The surface this antibody covers on cystatin-B, a cysteine protease inhibitor taken here from a salmonid fish, has three parts: one face of a helix, the short loop that follows it, and the edge of a neighbouring strand.

Here is the target sequence: IMMCGGAAQVKDATPEVQQICDKMKPHAEEKAGKKFDVFTAKTFTTQVVAGTNFFIKVHVGGDEFMHLCVHKTLPHAGGKLELHRVQTPKTHNDPIGFF

And here are the variable domains of the starting antibody: VH: QVQLVQSGAEVKKPGSSVKVSCKASGGDFEYFTIGWVRQAPGQGLEWVGSVSRRFDKTNYARKFQGRVTITADKSSNIAYMELTSLRFEDTAVYYCARVKPGIVTEDGDGPLSYIDVWGQGTTVTVSS VL: QSALTQPPSASGSPGQSVTISCTGTYNDIGGYNYVSWYQQHAGKVPKLMIFEVSKRPSGVPDRFSGSKSGNTASLTVSGLQAEDEADYYCSSPVFGTRYIVFGGGTKLTVL

In silico complex, binder last:
């Protein structure tokens, strides 16, 4: 119930992180209630749980961003992706972090 | 701003069927899960079922299984709920609703979370 | 038949706080963080007041708050006003299904 250890390092998006975003895009659209013509991962951080939580800053066009929380299950559970939460709208200056 | 507008009131005889429509405006229907909730006079809210056209997911509450069909026509932005073999206890206001998902897998599986937009309701009266 | 149990009524005087409970099981409220609360004035359509246990949609006053502990969720209305008089329904998804169950509703009266 206490605060977890310090913030994980924020990193620039990789092709793997972009692939995660591409797989989650239809579900992010349903949660946001609109289509995104631009869906480009910019930065991310991770959190070790039973699997990995990816917290990803995604550019969605113009000055608009959104943040995704995507869970990837452990390898023996299949490494499956689940979209847990989204935060929208966000700006360039809103730091990505745990949520 | 998304709005849901429903077809008008219906008076039906027992044993017949009713088909209620729900048209979405102000947003693309393809990106919605449309749910149906009913409320009998003086009673609470009761889930009927839902449809997500984009992910080919439907559900019907067990009570209505076999009597209800929920569909959505992406091209017209209209969803429908058809209830057959009507009984007196089916008298209720029927609401369509936009339903937001909770945790969702890549294939679109997962729980539904909450309703953020309600239609105005359609009164269905089953009377002999 | 409701899967979630709410008291049938609640009351308070203007300015006071009232808490409405919603009790389910480990398969709904206990197992998910997707409790929602809806307000319905007489003759009107329901309105979302709280989602995901404690989040407020835009336009809902901060005197409406939500929480849960174990299998019981709570809606607290502080600074009670006359317009808060309405029926209140909780909801949750149910594990293993793709449908939502509602509580039986609580009639809130402002004295």
């Amino acid at each position: 119930i206490m605060m977890c250890g310090g913030a994980a390092q924020v990193k620039d998006a990789t092709p793997e992180v972009q692939q995660i975003c591409d797989k989650m895009k239809p579900h992010a659209e349903e949660k946001a209630g609109k289509k995104f013509d631009v869906f480009t991962a910019k930065t991310f951080t991770t959190q070790v749980v039973a699997g990995t939580n990816f917290f990803i800053k995604v550019h969605v066009g113009g000055d608009e961003f959104m943040h995704l929380c995507v869970h990837k299950t452990l390898p023996h559970a299949g490494g499956k992706l689940e979209l847990h939460r989204v935060q929208t709208p966000k700006t360039h200056n809103d730091p990505i972090g745990f949520f | 701003q998304v709005q849901l507008v429903q077809s008008g009131a219906e008076v039906k005889k027992p044993g017949s069927s009713v088909k209620v429509s729900c048209k979405a405006s102000g947003g693309d229907f393809e990106y919605f899960t449309i749910g149906w909730v009913r409320q009998a006079p003086g009673q609470g809210l009761e889930w009927v079922g839902s449809v997500s056209r984009r992910f080919d997911k439907t559900n019907y509450a067990r009570k209505f299984q076999g009597r209800v069909t929920i569909t959505a026509d992406k091209s017209s932005n209209i969803a429908y709920m058809e209830l057959t073999s009507l009984r007196f206890e089916d008298t209720a206001v029927y609401y369509c609703a936009r339903v937001k998902p909770g945790i969702v897998t890549e294939d679109g599986d997962g729980p539904l979370s909450y309703i953020d937009v309600w239609g105005q309701g359609t009164t269905v009266t089953v009377s002999s | 038949q409701s899967a979630l149990t709410q008291p049938p009524s609640a009351s308070g005087s203007p300015g006071q706080s009232v808490t409405i409970s919603c009790t389910g099981t480990y398969n709904d409220i206990g197992g998910y963080n997707y409790v929602s609360w809806y307000q319905q004035h007489a003759g009107k359509v329901p309105k979302l007041m709280i989602f995901e246990v404690s989040k407020r949609p835009s336009g809902v006053p901060d005197r409406f708050s939500g929480s849960k502990s174990g299998n019981t969720a709570s809606l607290t209305v502080s600074g009670l006003q006359a317009e808060d008089e309405a029926d209140y329904y909780c909801s949750s998804p149910v594990f293993g299904t793709r449908y939502i169950v509602f509580g039986g509703g609580t009639k809130l009266t402002v004295l």

We number residues sequentially along each chain, without a standard antibody scheme. Every effect we discuss comes from comparing how a model rates predicted interfaces, so both structures and outcomes are computed rather than measured.

On the target, the helix supplies Lys23, Met24, Pro26, His27, Glu29, Glu30 and Lys31, the loop Gly33 to Lys35, and the strand Leu81 to His84. Heavy CDR1 lies by the helix and loop, heavy CDR2 against the helix, and heavy CDR3 spans helix and strand. We compare each mutant with the parent sequence, meaning the best design so far.

We begin with heavy Y31L in CDR1, where the tyrosine rests against target Lys35. The mutant scores above the parent sequence and takes its place. Leucine touches target Glu29, Gly33, Lys34 and Lys35, while heavy Asp28 and heavy Glu30 also reach Lys35, the aspartate through a salt bridge. Heavy Pro101 loses its packing against target Lys31. The compact side chain probably lets CDR1 settle closer to the target's loop.

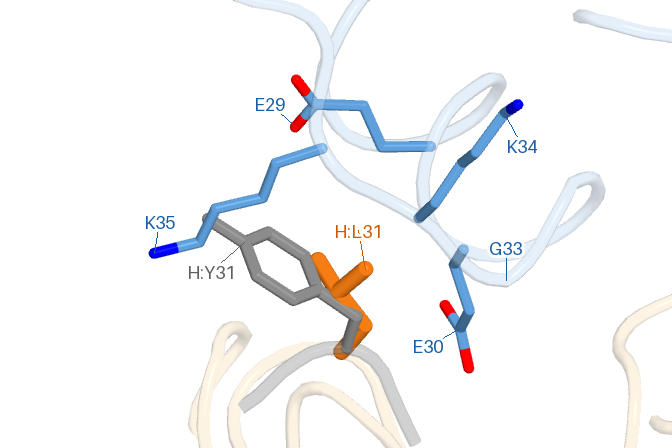
Heavy Y31L is shown with the old side chain in gray, the new one in orange, and target Glu29, Glu30 and Gly33 to Lys35 in blue. Only one of the repeated predictions is pictured each time, with dashes for its possible hydrogen bonds; only those that persist from model to model count as bonds in the text.

Heavy F55V, in CDR2, replaces a ring that lies against target Pro26 and His27. The score is essentially unchanged, and we keep phenylalanine. Valine only grazes His27. Next door, heavy Arg54 gives up a salt bridge to target Glu29 but meets His27 and Glu30 of the helix, and heavy Asp28 loses its salt bridge. These gains and losses may simply cancel.

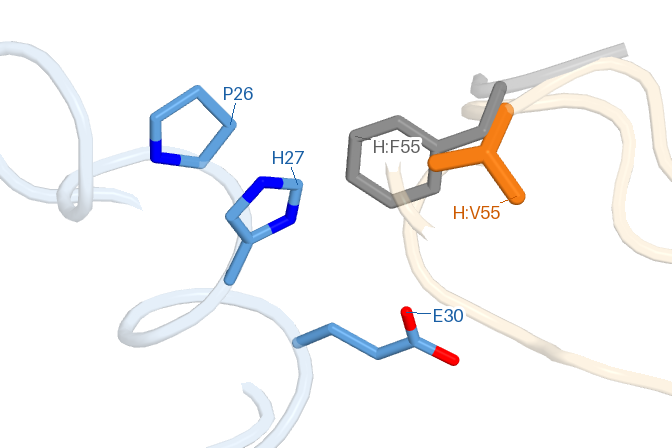
Heavy F55V is drawn with target Pro26, His27 and Glu30.

In CDR3, heavy G108N adds a side chain to a glycine that just brushes target His27. This mutant ranks far lower. The model cannot place it confidently, so we have no contacts to interpret. Glycine may allow a backbone shape or a tight fit that the loop needs.

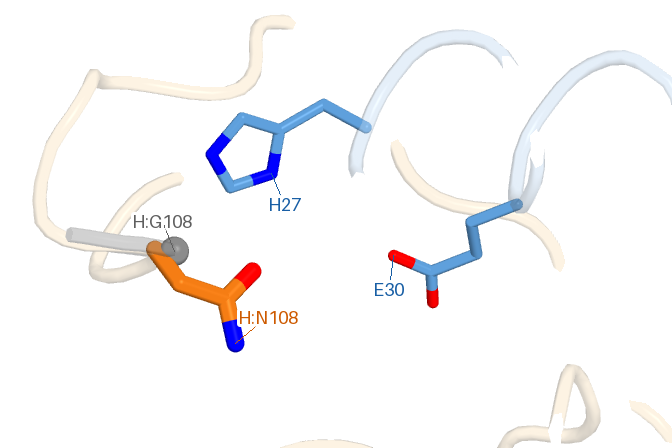
Heavy G108N appears with target His27 and Glu30.

Heavy L31E puts a negative charge in place of the leucine that touches target Glu29 and Gly33 to Lys35. It is expected to reduce affinity. Glutamate still packs against Lys35, but it sits close to the like charge of Glu29. Repulsion, together with the narrower contact, probably outweighs any attraction to the lysines.

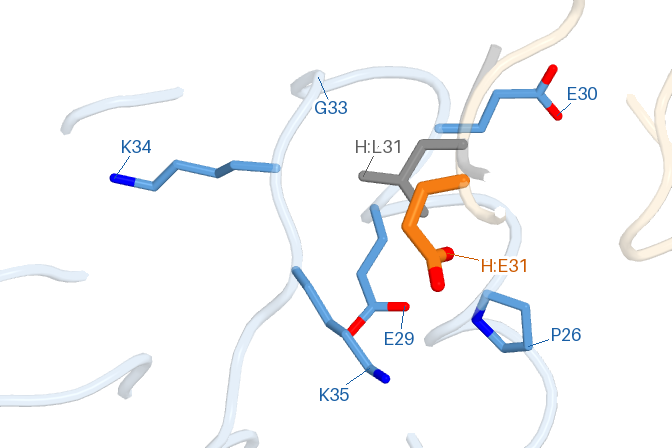
Heavy L31E is shown among target Pro26, Glu29, Glu30 and Gly33 to Lys35.

Now consider heavy T105M in CDR3, where the threonine's backbone hydrogen bonds to target His27. The predicted effect is strongly negative. Methionine keeps that bond, and the contacts offer no explanation. Perhaps the short, branched threonine helps hold the loop in shape.

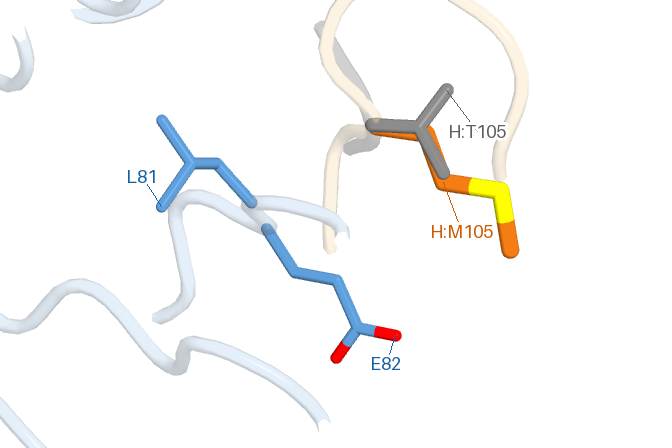
Heavy T105M is drawn beside target Leu81 and Glu82.

Heavy T33P, in CDR1, replaces a threonine that hydrogen bonds to target Glu30. The mutant scores far below the parent sequence. Proline touches the glutamate but has no hydrogen bond to donate, and heavy Leu31 loses target Gly33. The likely cost is a carboxylate deprived of a partner, possibly with added backbone strain.

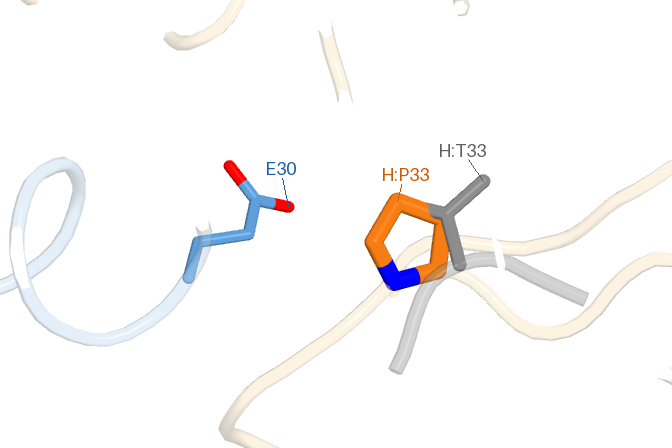
Heavy T33P is pictured with target Glu30.

One position earlier, heavy F32L changes a phenylalanine that has only marginal contact with target Glu30. The two designs rank about level, so the parent sequence stands. Leucine is just as peripheral, and although heavy Lys74 comes near the like charge of target Lys35, we see no net penalty. This side chain seems to contribute little directly.

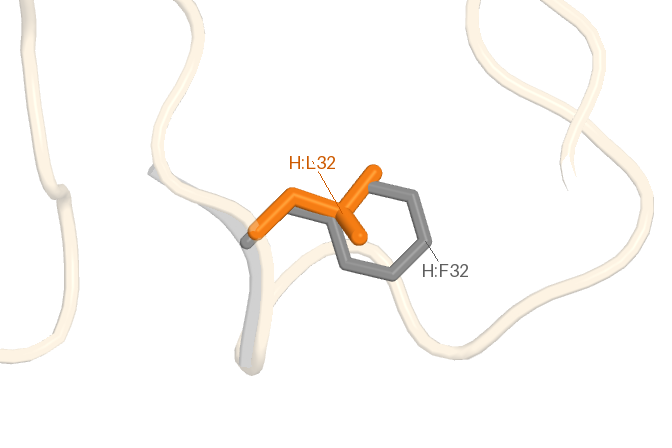
Heavy F32L is shown with no target residue near enough to draw.

Heavy V104S concerns a CDR3 valine that packs against target His27 and makes a backbone-to-backbone hydrogen bond with target Leu83. The mutant ranks lower. Serine keeps both contacts, but heavy Lys100 loses its bond to the backbone of target Lys31. Heavy Glu106 comes away from target Lys23 and Met24, though it gains a bond to target Leu81. Valine favors an extended backbone, so it probably steadies this stretch against the strand.

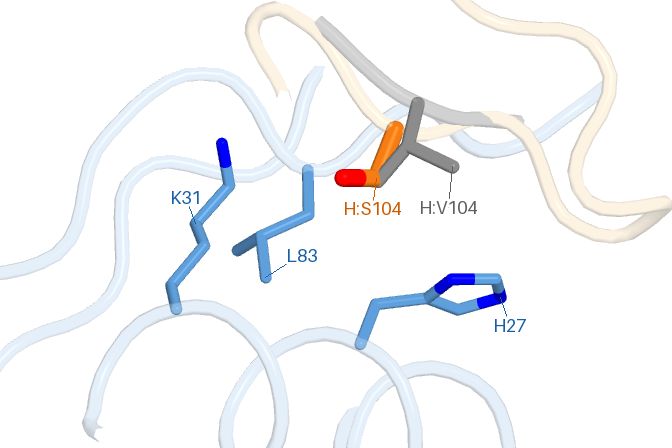
Heavy V104S appears with target His27, Lys31 and Leu83.

With heavy L31Q, a neutral amide replaces the leucine lying across target Glu29 and the loop beyond it. We see a large drop in predicted affinity. Glutamine touches only Glu29 and Lys34, and heavy Asp28 and heavy Glu30 both let go of target Lys35. Since glutamine is uncharged and fares worse than glutamate, repulsion cannot be the whole story here; nonpolar fit probably matters too.

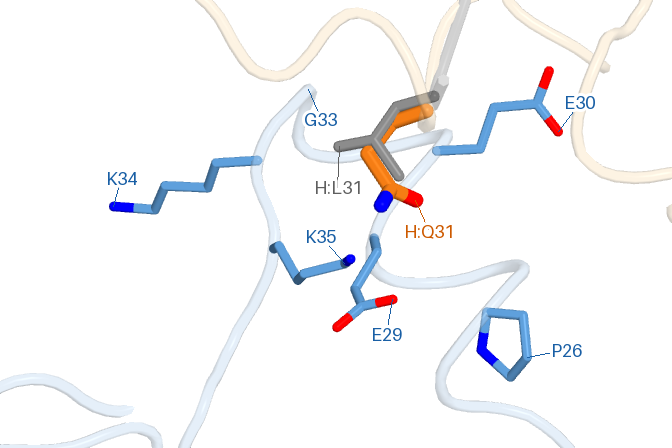
Heavy L31Q is drawn with target Pro26, Glu29, Glu30 and Gly33 to Lys35.

Heavy L31F tries an aromatic ring on the same patch, where leucine touches target Glu29, Gly33, Lys34 and Lys35. Here the predicted effect is negative. Phenylalanine reaches only Glu29 and Lys35, and the two acidic heavy residues again lose Lys35. Recall that tyrosine also ranks below leucine: the site seems to select for shape as well as hydrophobicity.

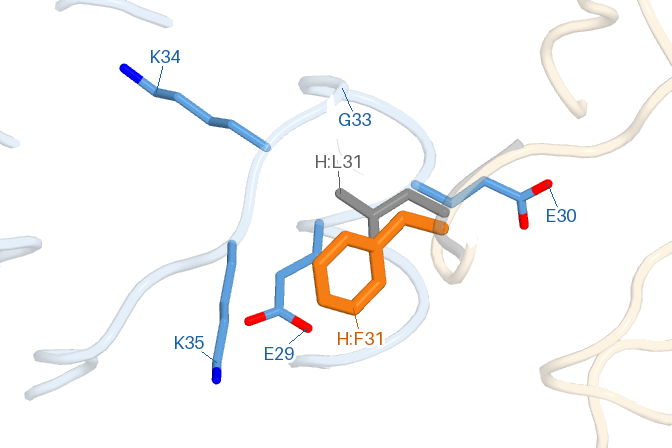
Heavy L31F is shown against target Glu29, Glu30 and Gly33 to Lys35.

Heavy L55, like valine, would offer an aliphatic side chain, and the replacement heavy F55L tests it in place of the ring on target Pro26 and His27. It is expected to enhance affinity, and it joins Y31L in the parent sequence. Leucine itself only skims target His27 and Glu30. Heavy Arg54 gives up its bonds to target Glu29 and the Pro26 backbone, and now hydrogen bonds to His27 and forms a salt bridge with Glu30. Removing the ring may make room for this. But valine allows a similar shift without a gain, so the shift alone is not enough; leucine may fill the space better.

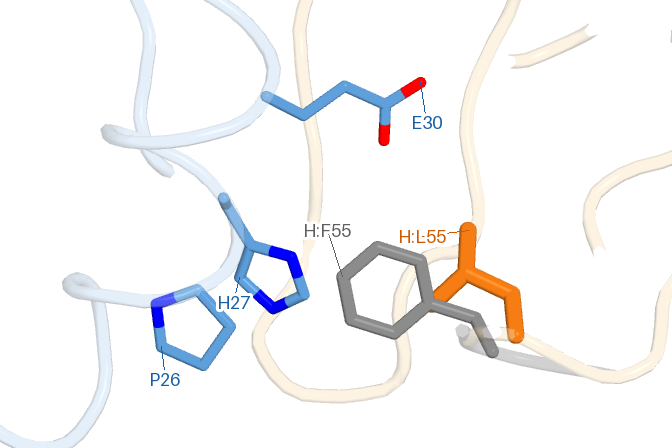
Heavy F55L is pictured with target Pro26, His27 and Glu30.

Heavy G102A adds a methyl group to a CDR3 glycine whose backbone hydrogen bonds to target Lys31. The mutant scores below the parent sequence. The bond survives, and light Tyr34 even gains one to the backbone of target His84, so the contacts leave the loss unexplained. The loop may need a conformation that comes most easily to glycine.

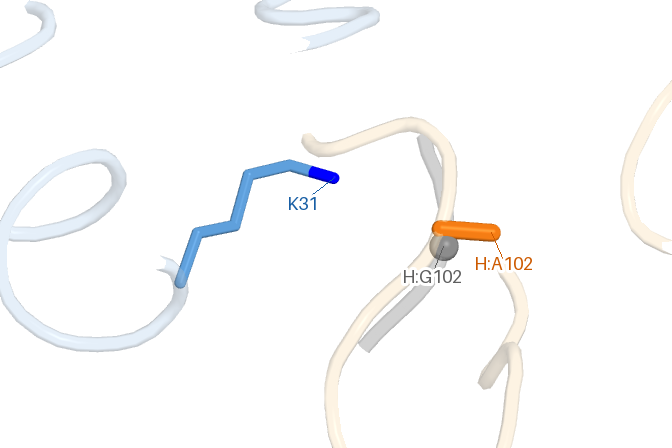
Heavy G102A is drawn next to target Lys31.

Heavy R54Y replaces the CDR2 arginine that now packs against target His27 and Glu30, with a hydrogen bond to one and a salt bridge to the other. Predicted affinity falls sharply. Tyrosine touches only target Pro26, and a new bond from heavy Glu106 to the target Leu81 backbone does not compensate. Losing the charge pair and the hydrogen bond is the likely cause.

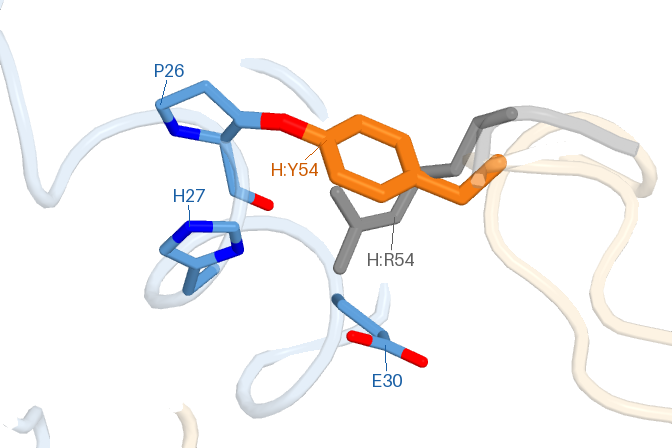
Heavy R54Y appears with target Pro26, His27 and Glu30.

In heavy P101S, we exchange a CDR3 proline that packs against target Glu30 and bonds through its backbone to target Lys31. This one ranks lower. Serine keeps the backbone bond and forms a hydrogen bond to Glu30, but heavy Thr33 loses its own bond to that glutamate. We appear to trade one partner for another while giving up proline's packing and rigidity.

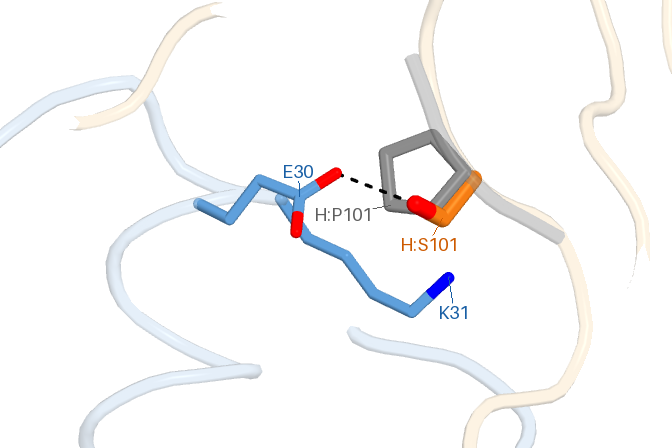
Heavy P101S is shown with target Glu30 and Lys31.

Heavy R54I puts a branched hydrocarbon where arginine engages target His27 and Glu30. The mutant scores well below the parent sequence, a large loss. Isoleucine packs against target Pro26 and Glu30 but makes no polar bonds. With tyrosine, this suggests that packing cannot stand in for arginine's reach and positive charge.

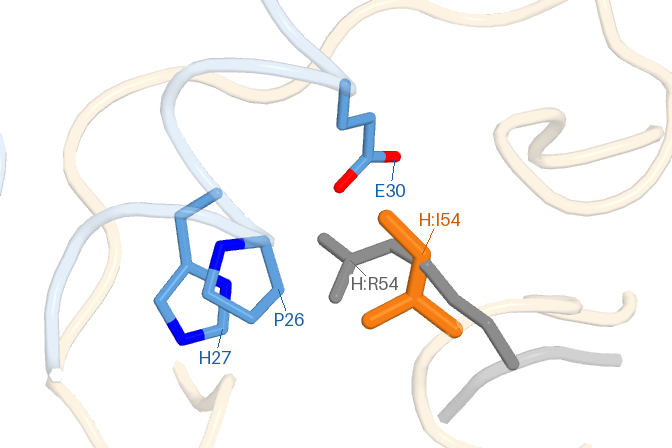
Heavy R54I is drawn with target Pro26, His27 and Glu30.

We move to light CDR1 for light G31R, at a glycine with no consistent target contact. The predicted effect is positive, and the arginine is carried into the parent sequence. It makes no consistent contact either, so the interface does not explain the gain. An effect on loop shape or long-range electrostatics is conceivable, but speculative.

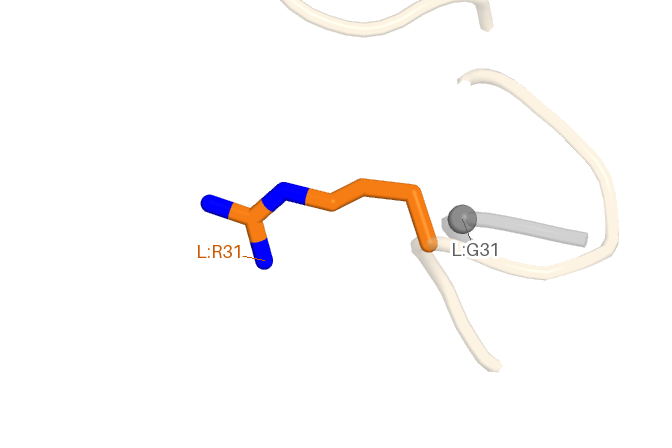
Light G31R is shown without target residues, as none is close enough to draw.

Heavy G102L places leucine at the glycine whose backbone bonds to target Lys31. It is expected to reduce affinity greatly. As with alanine, the bond remains and the contacts reveal no cause. The penalty grows with side-chain size, which would fit a cramped turn in the loop.

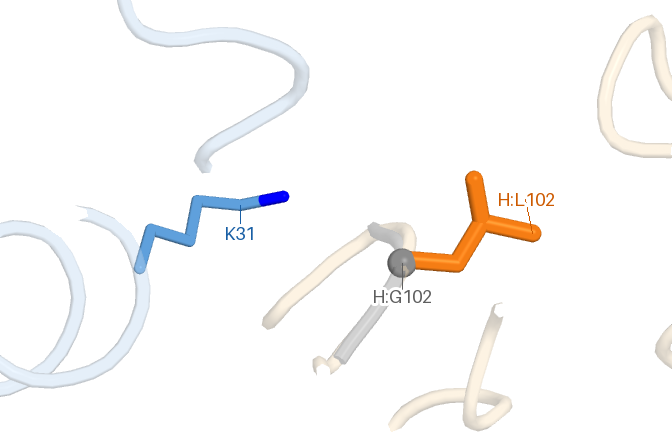
Heavy G102L is pictured beside target Lys31.

Heavy I103Y changes the CDR3 isoleucine that lies against target Glu82 and His84. The predicted effect is neutral, and we retain isoleucine. Tyrosine touches the same two residues, suggesting that this face of the strand is open enough for either shape.

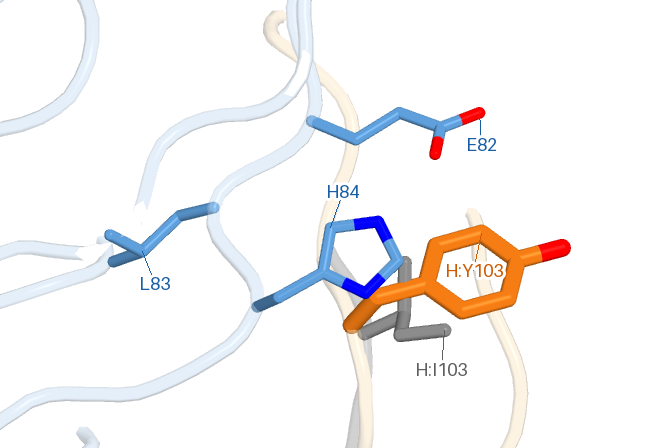
Heavy I103Y appears with target Glu82, Leu83 and His84.

The best design overall carries heavy Y31L, heavy F55L and light G31R. It ranks far higher than the starting antibody, and its interface is predicted with confidence.

Its sequence is: VH: QVQLVQSGAEVKKPGSSVKVSCKASGGDFELFTIGWVRQAPGQGLEWVGSVSRRLDKTNYARKFQGRVTITADKSSNIAYMELTSLRFEDTAVYYCARVKPGIVTEDGDGPLSYIDVWGQGTTVTVSS VL: QSALTQPPSASGSPGQSVTISCTGTYNDIGRYNYVSWYQQHAGKVPKLMIFEVSKRPSGVPDRFSGSKSGNTASLTVSGLQAEDEADYYCSSPVFGTRYIVFGGGTKLTVL

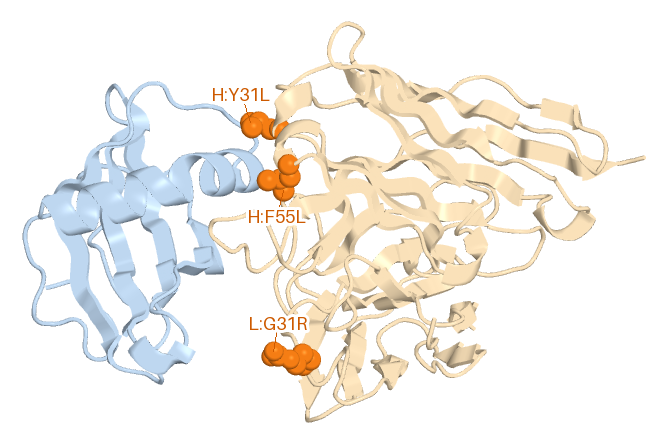
The final complex is shown with the target in pale blue, the antibody in pale orange, and side chains that differ from the start as orange spheres.

So what does this target want? Along the helix, the predictions favor polar partners for target Glu30: a hydrogen bond from heavy Thr33 and a salt bridge from heavy Arg54, which also bonds to target His27. Beside that arginine, they prefer leucine at heavy 55. At the target's loop, they favor leucine at heavy 31 over aromatic, amide or acidic side chains, with heavy Asp28 and heavy Glu30 reaching target Lys35.

Heavy CDR3 works largely through its backbone, bonding to target His27, Lys31, Leu81 and Leu83. The predictions favor keeping the residues that probably shape it: heavy Pro101, Gly102, Val104, Thr105 and Gly108. Heavy Glu106 makes several of these contacts, though no replacement tests it. Heavy 32 and 103 each tolerate the one alternative tried, and arginine is favored at light 31 for reasons we cannot see. What the predictions disfavor most is taking polar partners from target Glu30, putting glutamine at heavy 31, and adding bulk at heavy 102, 105 or 108, even where the backbone bonds survive.